Nanobody variants against a Nocardioides haloacid dehalogenase family protein

The surface this nanobody covers is a patch of helices, loops and short stretches of strand on a Nocardioides protein of the haloacid dehalogenase superfamily, subfamily IA. It is rich in alanine and proline, with exposed backbone and a few charged side chains. All structures and mutation effects here are computed, with none measured in the lab.

Target sequence: MTATLAAVLWDMDGTLIDSEPIWIAQQFVLAEQHGATWSTEQGLALVGADMHDTARAMQAVGVDLDSVELVATLERAVIDSLRETVLWRPGARELLSALRQRGIPCAIATTSSHEMAELVASAAPDGAISVVVGSEDVTRTKPSPEPYLRAAELLGVRIEQCVAVEDSPNGLASAVASGAATVAVPNDAVLPEAGAFTTWPTLAGRTVADLAALLG

Starting nanobody: EVQLVESGGGVVQPGRSLRLSCAASGFIIIFNRMHWVRQAPGKGLEWIGNILSEDYIYYNPSLKSLVTISRDDSTNTLYLQMNSLRAEDTAIYYCARDSRPGQPTDDIKYFDSWGKGTLVTVSS

Co-folded model of the target and the binder:
Amino acid sequence: MTATLAAVLWDMDGTLIDSEPIWIAQQFVLAEQHGATWSTEQGLALVGADMHDTARAMQAVGVDLDSVELVATLERAVIDSLRETVLWRPGARELLSALRQRGIPCAIATTSSHEMAELVASAAPDGAISVVVGSEDVTRTKPSPEPYLRAAELLGVRIEQCVAVEDSPNGLASAVASGAATVAVPNDAVLPEAGAFTTWPTLAGRTVADLAALLG
Amino acid sequence: EVQLVESGGGVVQPGRSLRLSCAASGFIIIFNRMHWVRQAPGKGLEWIGNILSEDYIYYNPSLKSLVTISRDDSTNTLYLQMNSLRAEDTAIYYCARDSRPGQPTDDIKYFDSWGKGTLVTVSS
């Protein structure tokens, strides 16, 4: 049993950053621009959903854009918001810094675009996130294990020596299926009560040793 | 409560095929790692393989040409397809769960839930 932590593979939205309020705010802006009514409940129902599912939901309430244009409009608005300020989840930056200090590389594996992931990586502690895997970088998104497997491949590490961190059902299924040791950090989505993962209520106060212990 | 119920066992002639099922309840199989294991009469437990997802299935190399593991996520059911059965494939076949947060393993001592097994007898 060699319990050497080779890398940490991070979900982005809801795990590293508190981006869901930004997504929901921009959904409200877009709906208002098209004379449509939107609600927080509708926005929360789309957390972790494919952007095309989001587009269909917004078209259903009266947003008069095709799916490609709708997705692009939302993504641009969210990117613009993130360029001004990235809202890190409690403990996320501290843990990234600690991993960087110990020479343990990190990657982002996200259903969001590559550009958005690069923006978040550039705002992280310098050198902490060296690989991003966005929606364009895989053939199958979560819950396929491909995003996490691709991240480990690009880092040049074995998936069995990685810890994956997630906040969503689709993401948890993806991480578990990849073979990475998996940590769930609940946010807005309802998560399964149990599975082949450990649940931490927060990243705040967590250490590199805590992550390494998951490889047991 | 966690339960694994194997079915589909029985007596089958050499050279024939057989499909075993494992109905899981009390947990969701896609958030866990599922395995097939067998025990021939008078022998130890032999790991057959596991399924992590539809595209990520791992087999004991000595059994790879004999078996196919699959699952149906909508019915929470695991399957073992066995082909070209031989007398030495006579065994009790178990499904098992590995719900540890750590890395996947083929070491059966770490499997936390087991079915009661289904007997497959290959005889002329």

Numbering runs sequentially along each chain, without an antibody scheme. Mutations are always in the nanobody, and each variant is built on, and compared with, the best design so far.

Phe31Val with Asn32Leu, both in CDR1, gives a much poorer predicted binder. Phe31 originally nestles among target Pro169, Leu172, Ala173 and Pro192 and shares a backbone hydrogen bond with Ala196, while Asn32 lies against target Gly195. The variant has no reliable modelled position. Valine may be too small to replace the ring, but the two effects cannot be separated here.

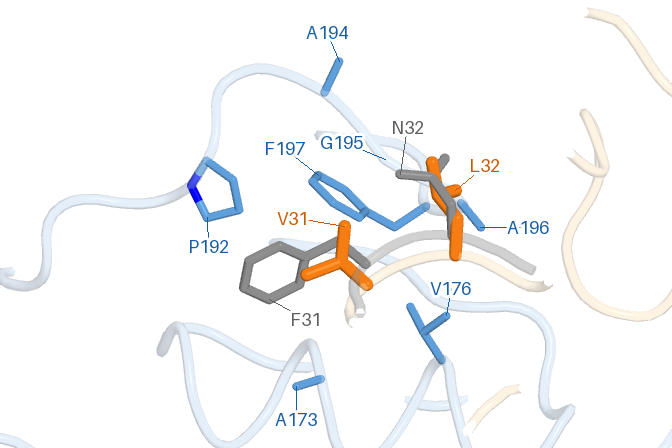
Phe31Val and Asn32Leu overlaid on the earlier pose near target Ala173, Pro192 and Gly195, with old side chains gray, new ones orange and target residues blue. Here and below, any dashes link polar atoms that lie close in one sampled model; the discussion ignores those that don't recur across predictions.

Asn32Ile alone also has a strongly negative predicted effect. It puts a branched hydrocarbon where the amide meets target Gly195, and the complex becomes uncertain. A polar group may better suit this exposed backbone, which would fit the leucine variant too.

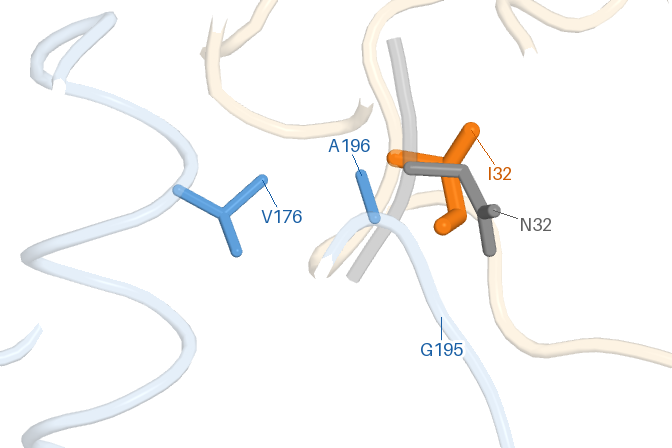
Asn32Ile overlaid on the earlier pose near target Gly195 and Ala196.

With Pro101Leu in CDR3, predicted binding is greatly reduced. The proline rests on target Phe197 and Thr198 and makes a backbone hydrogen bond with Thr182. Leucine yields no trustworthy arrangement, perhaps because proline's ring holds the loop in shape for that bond.

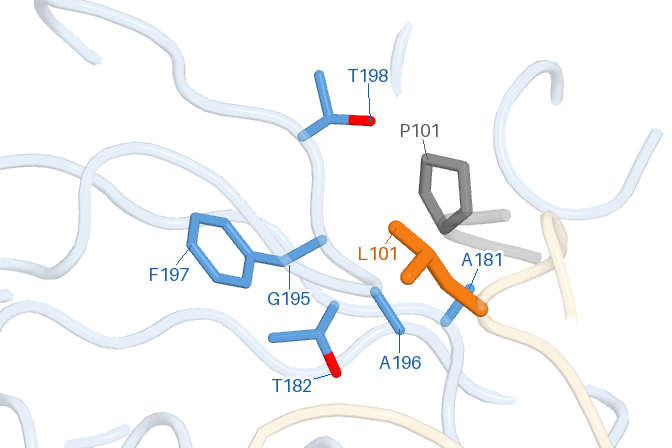
Pro101Leu overlaid on the earlier pose near target Thr182, Phe197 and Thr198.

Pro101His is predicted to be harmful as well, though less severely. Its contacts cannot be assigned with confidence, but this very different side chain likewise gives up proline's backbone constraint.

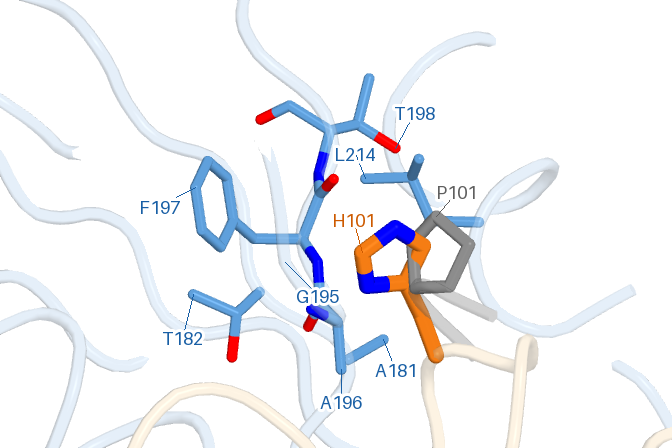
Pro101His overlaid on the earlier pose near target Thr182, Thr198 and Leu214.

Arg100Trp makes a far poorer predicted binder. The arginine only grazes target Ala196, and the variant cannot be placed reliably, so the contacts do not explain the drop.

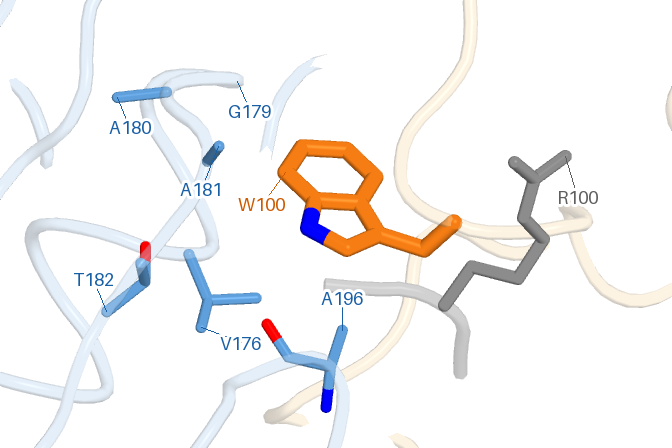
Arg100Trp with target Val176, Ala180 and Ala196.

For Arg33Asn in CDR1, the predicted effect is strongly negative. Arg33 just reaches target Val176, Ala180 and Ala196. The shorter, neutral asparagine may be unable to span that gap, although there is no dependable structure to confirm this.

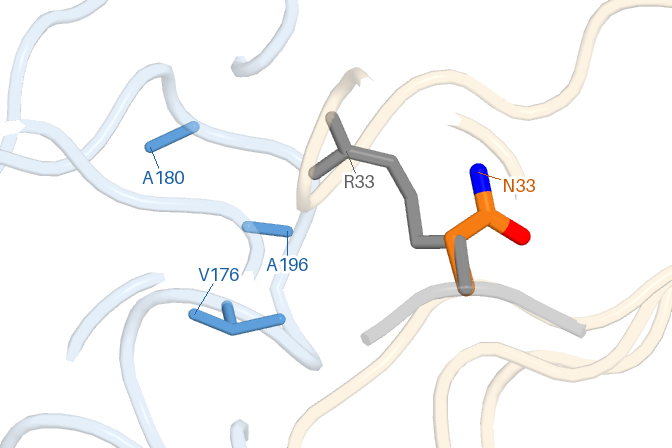
Arg33Asn overlaid on the earlier pose near target Val176, Ala180 and Ala196.

Ser99Val in CDR3 reduces predicted binding. Serine brushes target Gly195 and Ala196, and the valine variant has no convincing placement. Such light contacts leave the cause unclear.

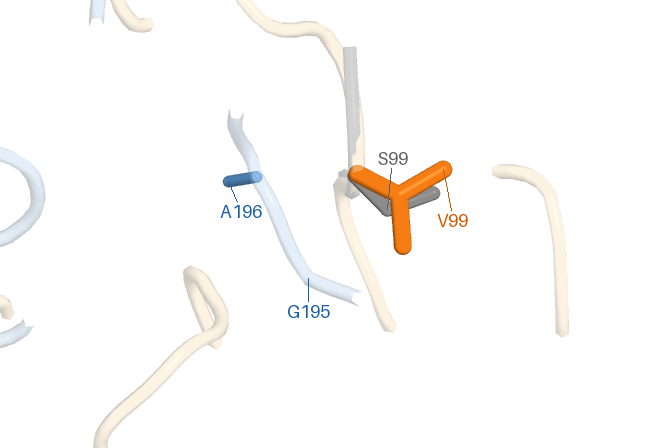
Ser99Val beside target Gly195 and Ala196.

Tyr56Val in CDR2 improves predicted binding and is carried forward. Tyrosine leans on Pro145 and Leu149 in a target helix, whereas valine keeps only Pro145. A compact hydrophobic group seems sufficient here, and touching more of the target need not mean fitting it better.

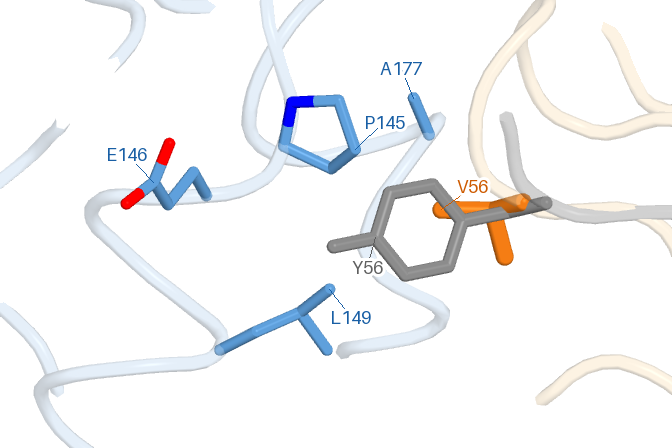
Tyr56Val beside target Pro145 and Leu149.

Gln103His in CDR3 is predicted to be helpful and joins Val56 in the best design so far. Histidine keeps glutamine's contact with target Glu160 and also meets Gly179, hydrogen bonding to its backbone. Elsewhere, nanobody Arg33 settles against target Val176. Glycine leaves its backbone accessible to polar groups, so the added bond plausibly contributes.

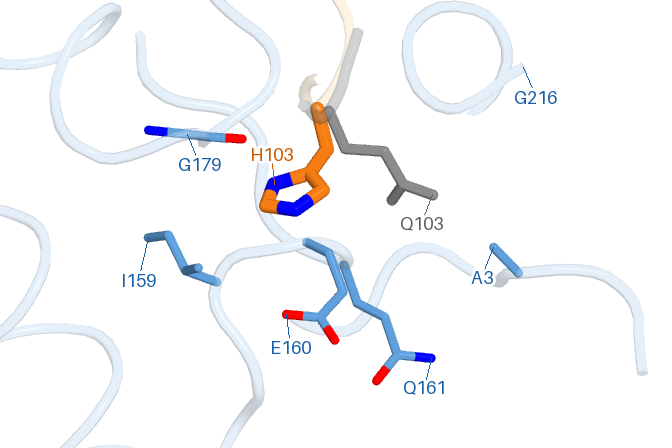
Gln103His beside target Glu160 and Gly179.

Combining Asp98Tyr with Pro101Tyr sharply reduces predicted binding. Asp98 has only marginal contact with target Ala196, while Pro101 supplies the backbone bond to target Thr182, and no credible complex emerges with the two tyrosines. Losing proline could be enough, given the earlier variants, but neither mutation is tested alone.

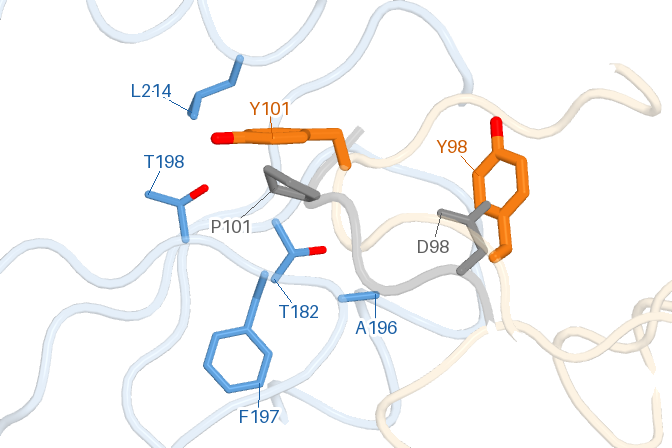
Asp98Tyr and Pro101Tyr with target Thr182, Ala196 and Phe197.

Phe31Tyr is predicted to be very harmful. It adds just a hydroxyl to the ring lying among target Pro169, Leu172, Ala173 and Pro192, yet the binding geometry becomes uncertain. Burying a polar group among these nonpolar side chains probably costs hydrogen bonds to water without replacing them.

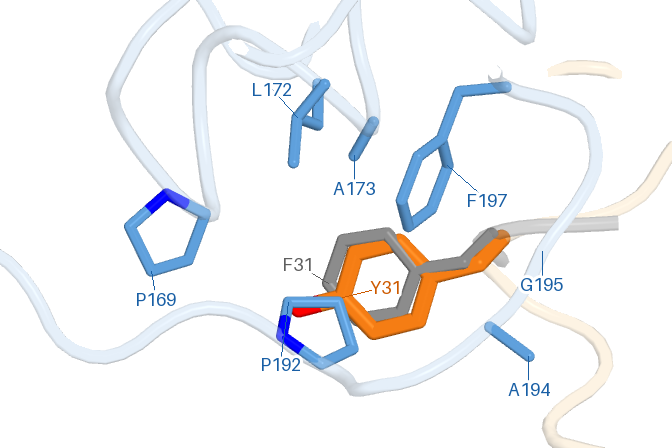
Phe31Tyr among target Pro169, Leu172, Ala173 and Pro192.

Ser99Glu produces a much poorer predicted binder. Serine now skims target Gly195, Ala196 and Phe197, none of which offers a countercharge. An unpaired carboxylate may be the problem, though the variant's structure is too uncertain to show it.

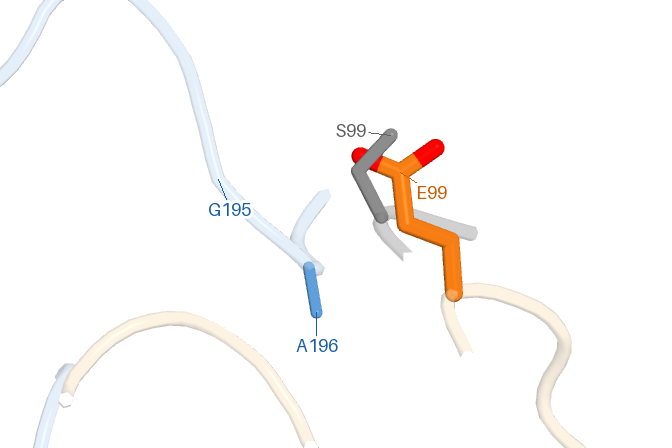
Ser99Glu beside target Gly195 and Ala196.

Ser99Ile leaves predicted binding essentially unchanged, so serine stays. Isoleucine makes the same faint contacts, while nanobody Pro104 loses its contact with target Gly179. Since the smaller valine is unfavorable in an earlier background, neither size nor branching gives a simple rule here.

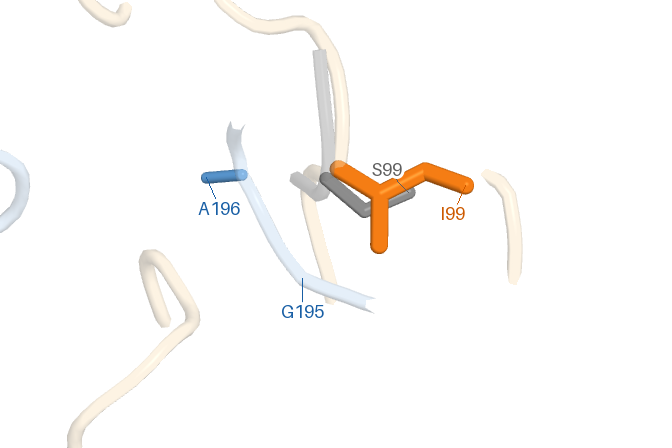
Ser99Ile beside target Gly195 and Ala196.

The predicted effect of Asp55Trp in CDR2 is strongly negative. Aspartate forms a salt bridge with target Arg140, which a bulky, neutral indole cannot reproduce. That loss is a likely cause, although the new contacts cannot be read reliably.

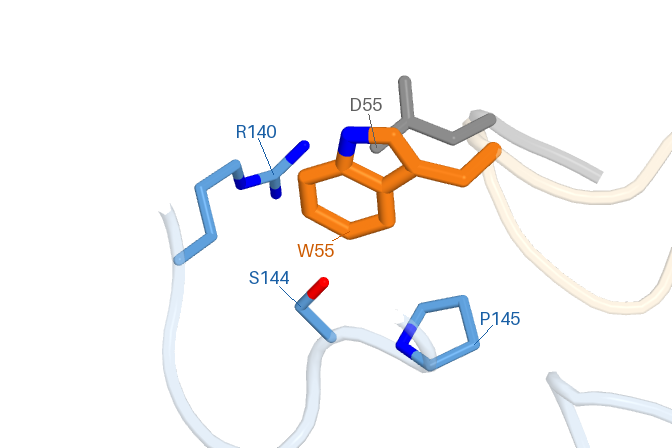
Asp55Trp overlaid on the earlier pose near target Arg140, Ser144 and Pro145.

His103Pro gives a better predicted binder and is kept. Proline gives up histidine's contact and hydrogen bond with target Gly179, retains Glu160 and reaches Leu215. Nanobody Tyr58 also gains a hydrogen bond to target Glu160. These new contacts, perhaps with a stiffer loop, appear to outweigh the lost bond.

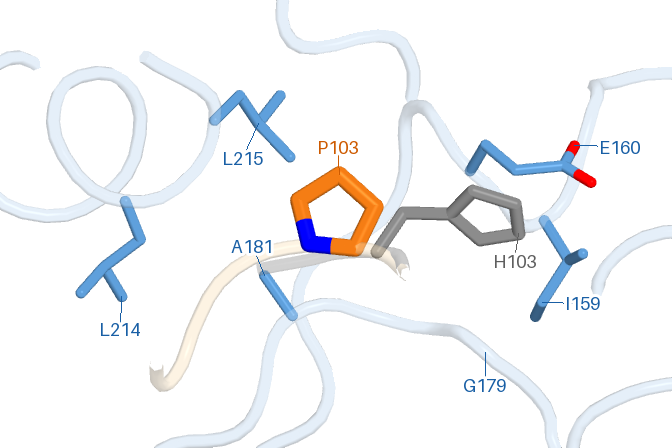
His103Pro with target Glu160, Gly179 and Leu215.

Asp55Glu together with Pro104Asn has a positive predicted effect, and both are carried forward. Glutamate, one methylene longer, preserves the salt bridge to target Arg140, lies against Ser144 and Pro145 and hydrogen bonds to Ser144, though it approaches the like charge of Glu146. Asn104 keeps the contact with target Gly179 and adds a backbone hydrogen bond to it, possibly using the NH that proline lacks. Nanobody Arg33 also gains contact with Gly179, while the Tyr58 bond disappears. Either mutation, or both, could account for the gain.

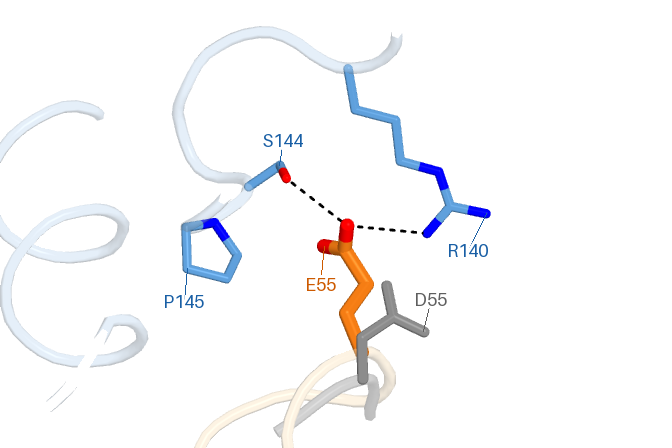
Asp55Glu with target Arg140, Ser144 and Pro145.

With Ser53Val in CDR2, predicted binding is heavily reduced. At this stage serine sits at the fringe of target Pro145 and Ala177. Valine might crowd that space or disturb the loop, but without a well-defined complex the cause stays open.

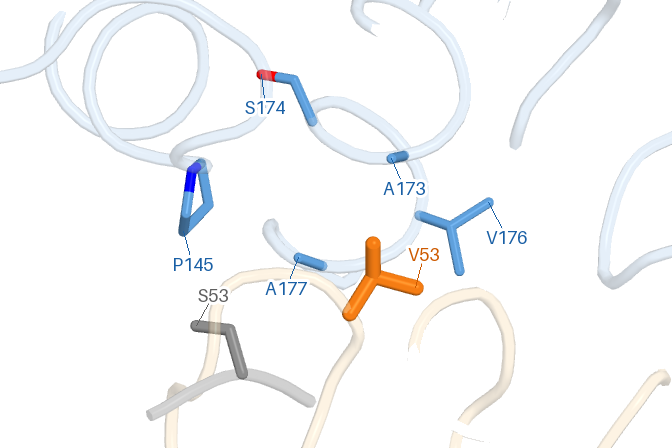
Ser53Val overlaid on the earlier pose near target Pro145 and Ala177.

Ser99Leu with Asn104Pro is predicted to be harmful, and neither is kept. Leucine makes firmer contact with target Gly195, while proline still meets target Gly179 but loses the backbone bond. Nanobody Arg33 trades packing against target Val176 for Ala196, and the Tyr58 bond to target Glu160 returns. The result fits a useful backbone bond at position 104, though leucine may share responsibility.

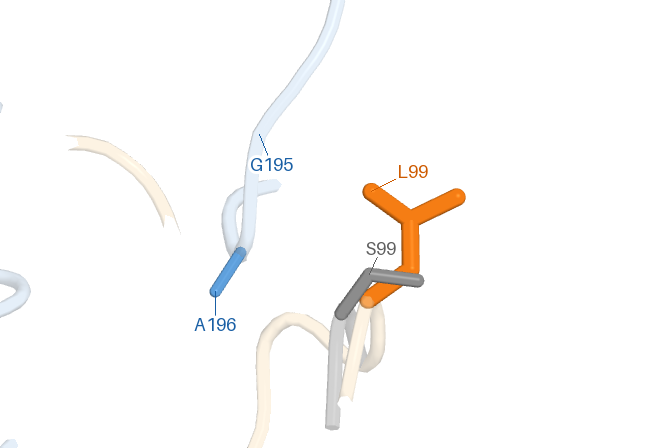
Ser99Leu beside target Gly195 and Ala196.

The best design overall carries Asp55Glu, Tyr56Val, Gln103Pro and Pro104Asn. It is a far better predicted binder than the start, with a confidently modelled interface.

Final sequence: EVQLVESGGGVVQPGRSLRLSCAASGFIIIFNRMHWVRQAPGKGLEWIGNILSEEVIYYNPSLKSLVTISRDDSTNTLYLQMNSLRAEDTAIYYCARDSRPGPNTDDIKYFDSWGKGTLVTVSS

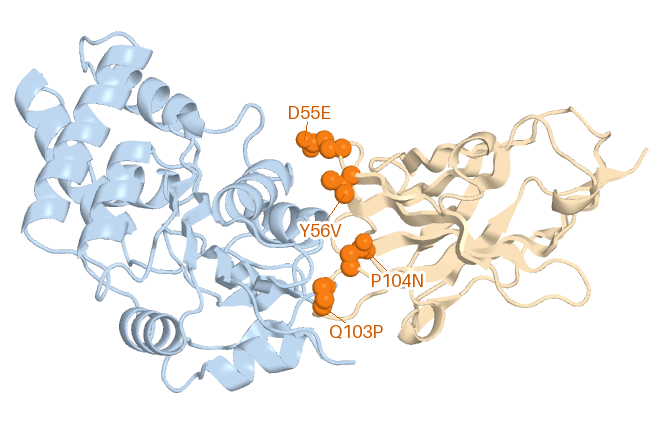
The whole final complex, with the target pale blue, the nanobody pale orange and side chains that differ from the start as orange spheres.

For this target, the predictions favor close nonpolar packing combined with hydrogen bonds to exposed backbone. In CDR1, that means Phe31 against the patch around target Leu172, Asn32 retained, and the long Arg33, which in the final model hydrogen bonds to the backbone of target Val176 and Ala180. In CDR2, they favor a small serine at 53, Leu52 against target Ala177, an acid at 55 facing target Arg140, and a compact valine at 56 on target Pro145. In CDR3, they favor Pro101 by the target's strands, Pro103 toward target Leu215 and, as tested alongside Glu55, an asparagine at 104 whose backbone pairs with target Gly179.

The predictions argue against adding a hydroxyl at 31, putting branched hydrophobic residues at 32 or 53, shortening Arg33, swapping the acid at 55 for a bulky ring, or replacing Pro101. Lightly contacting positions also need care, since glutamate at 99 and tryptophan at 100 both greatly reduce predicted binding.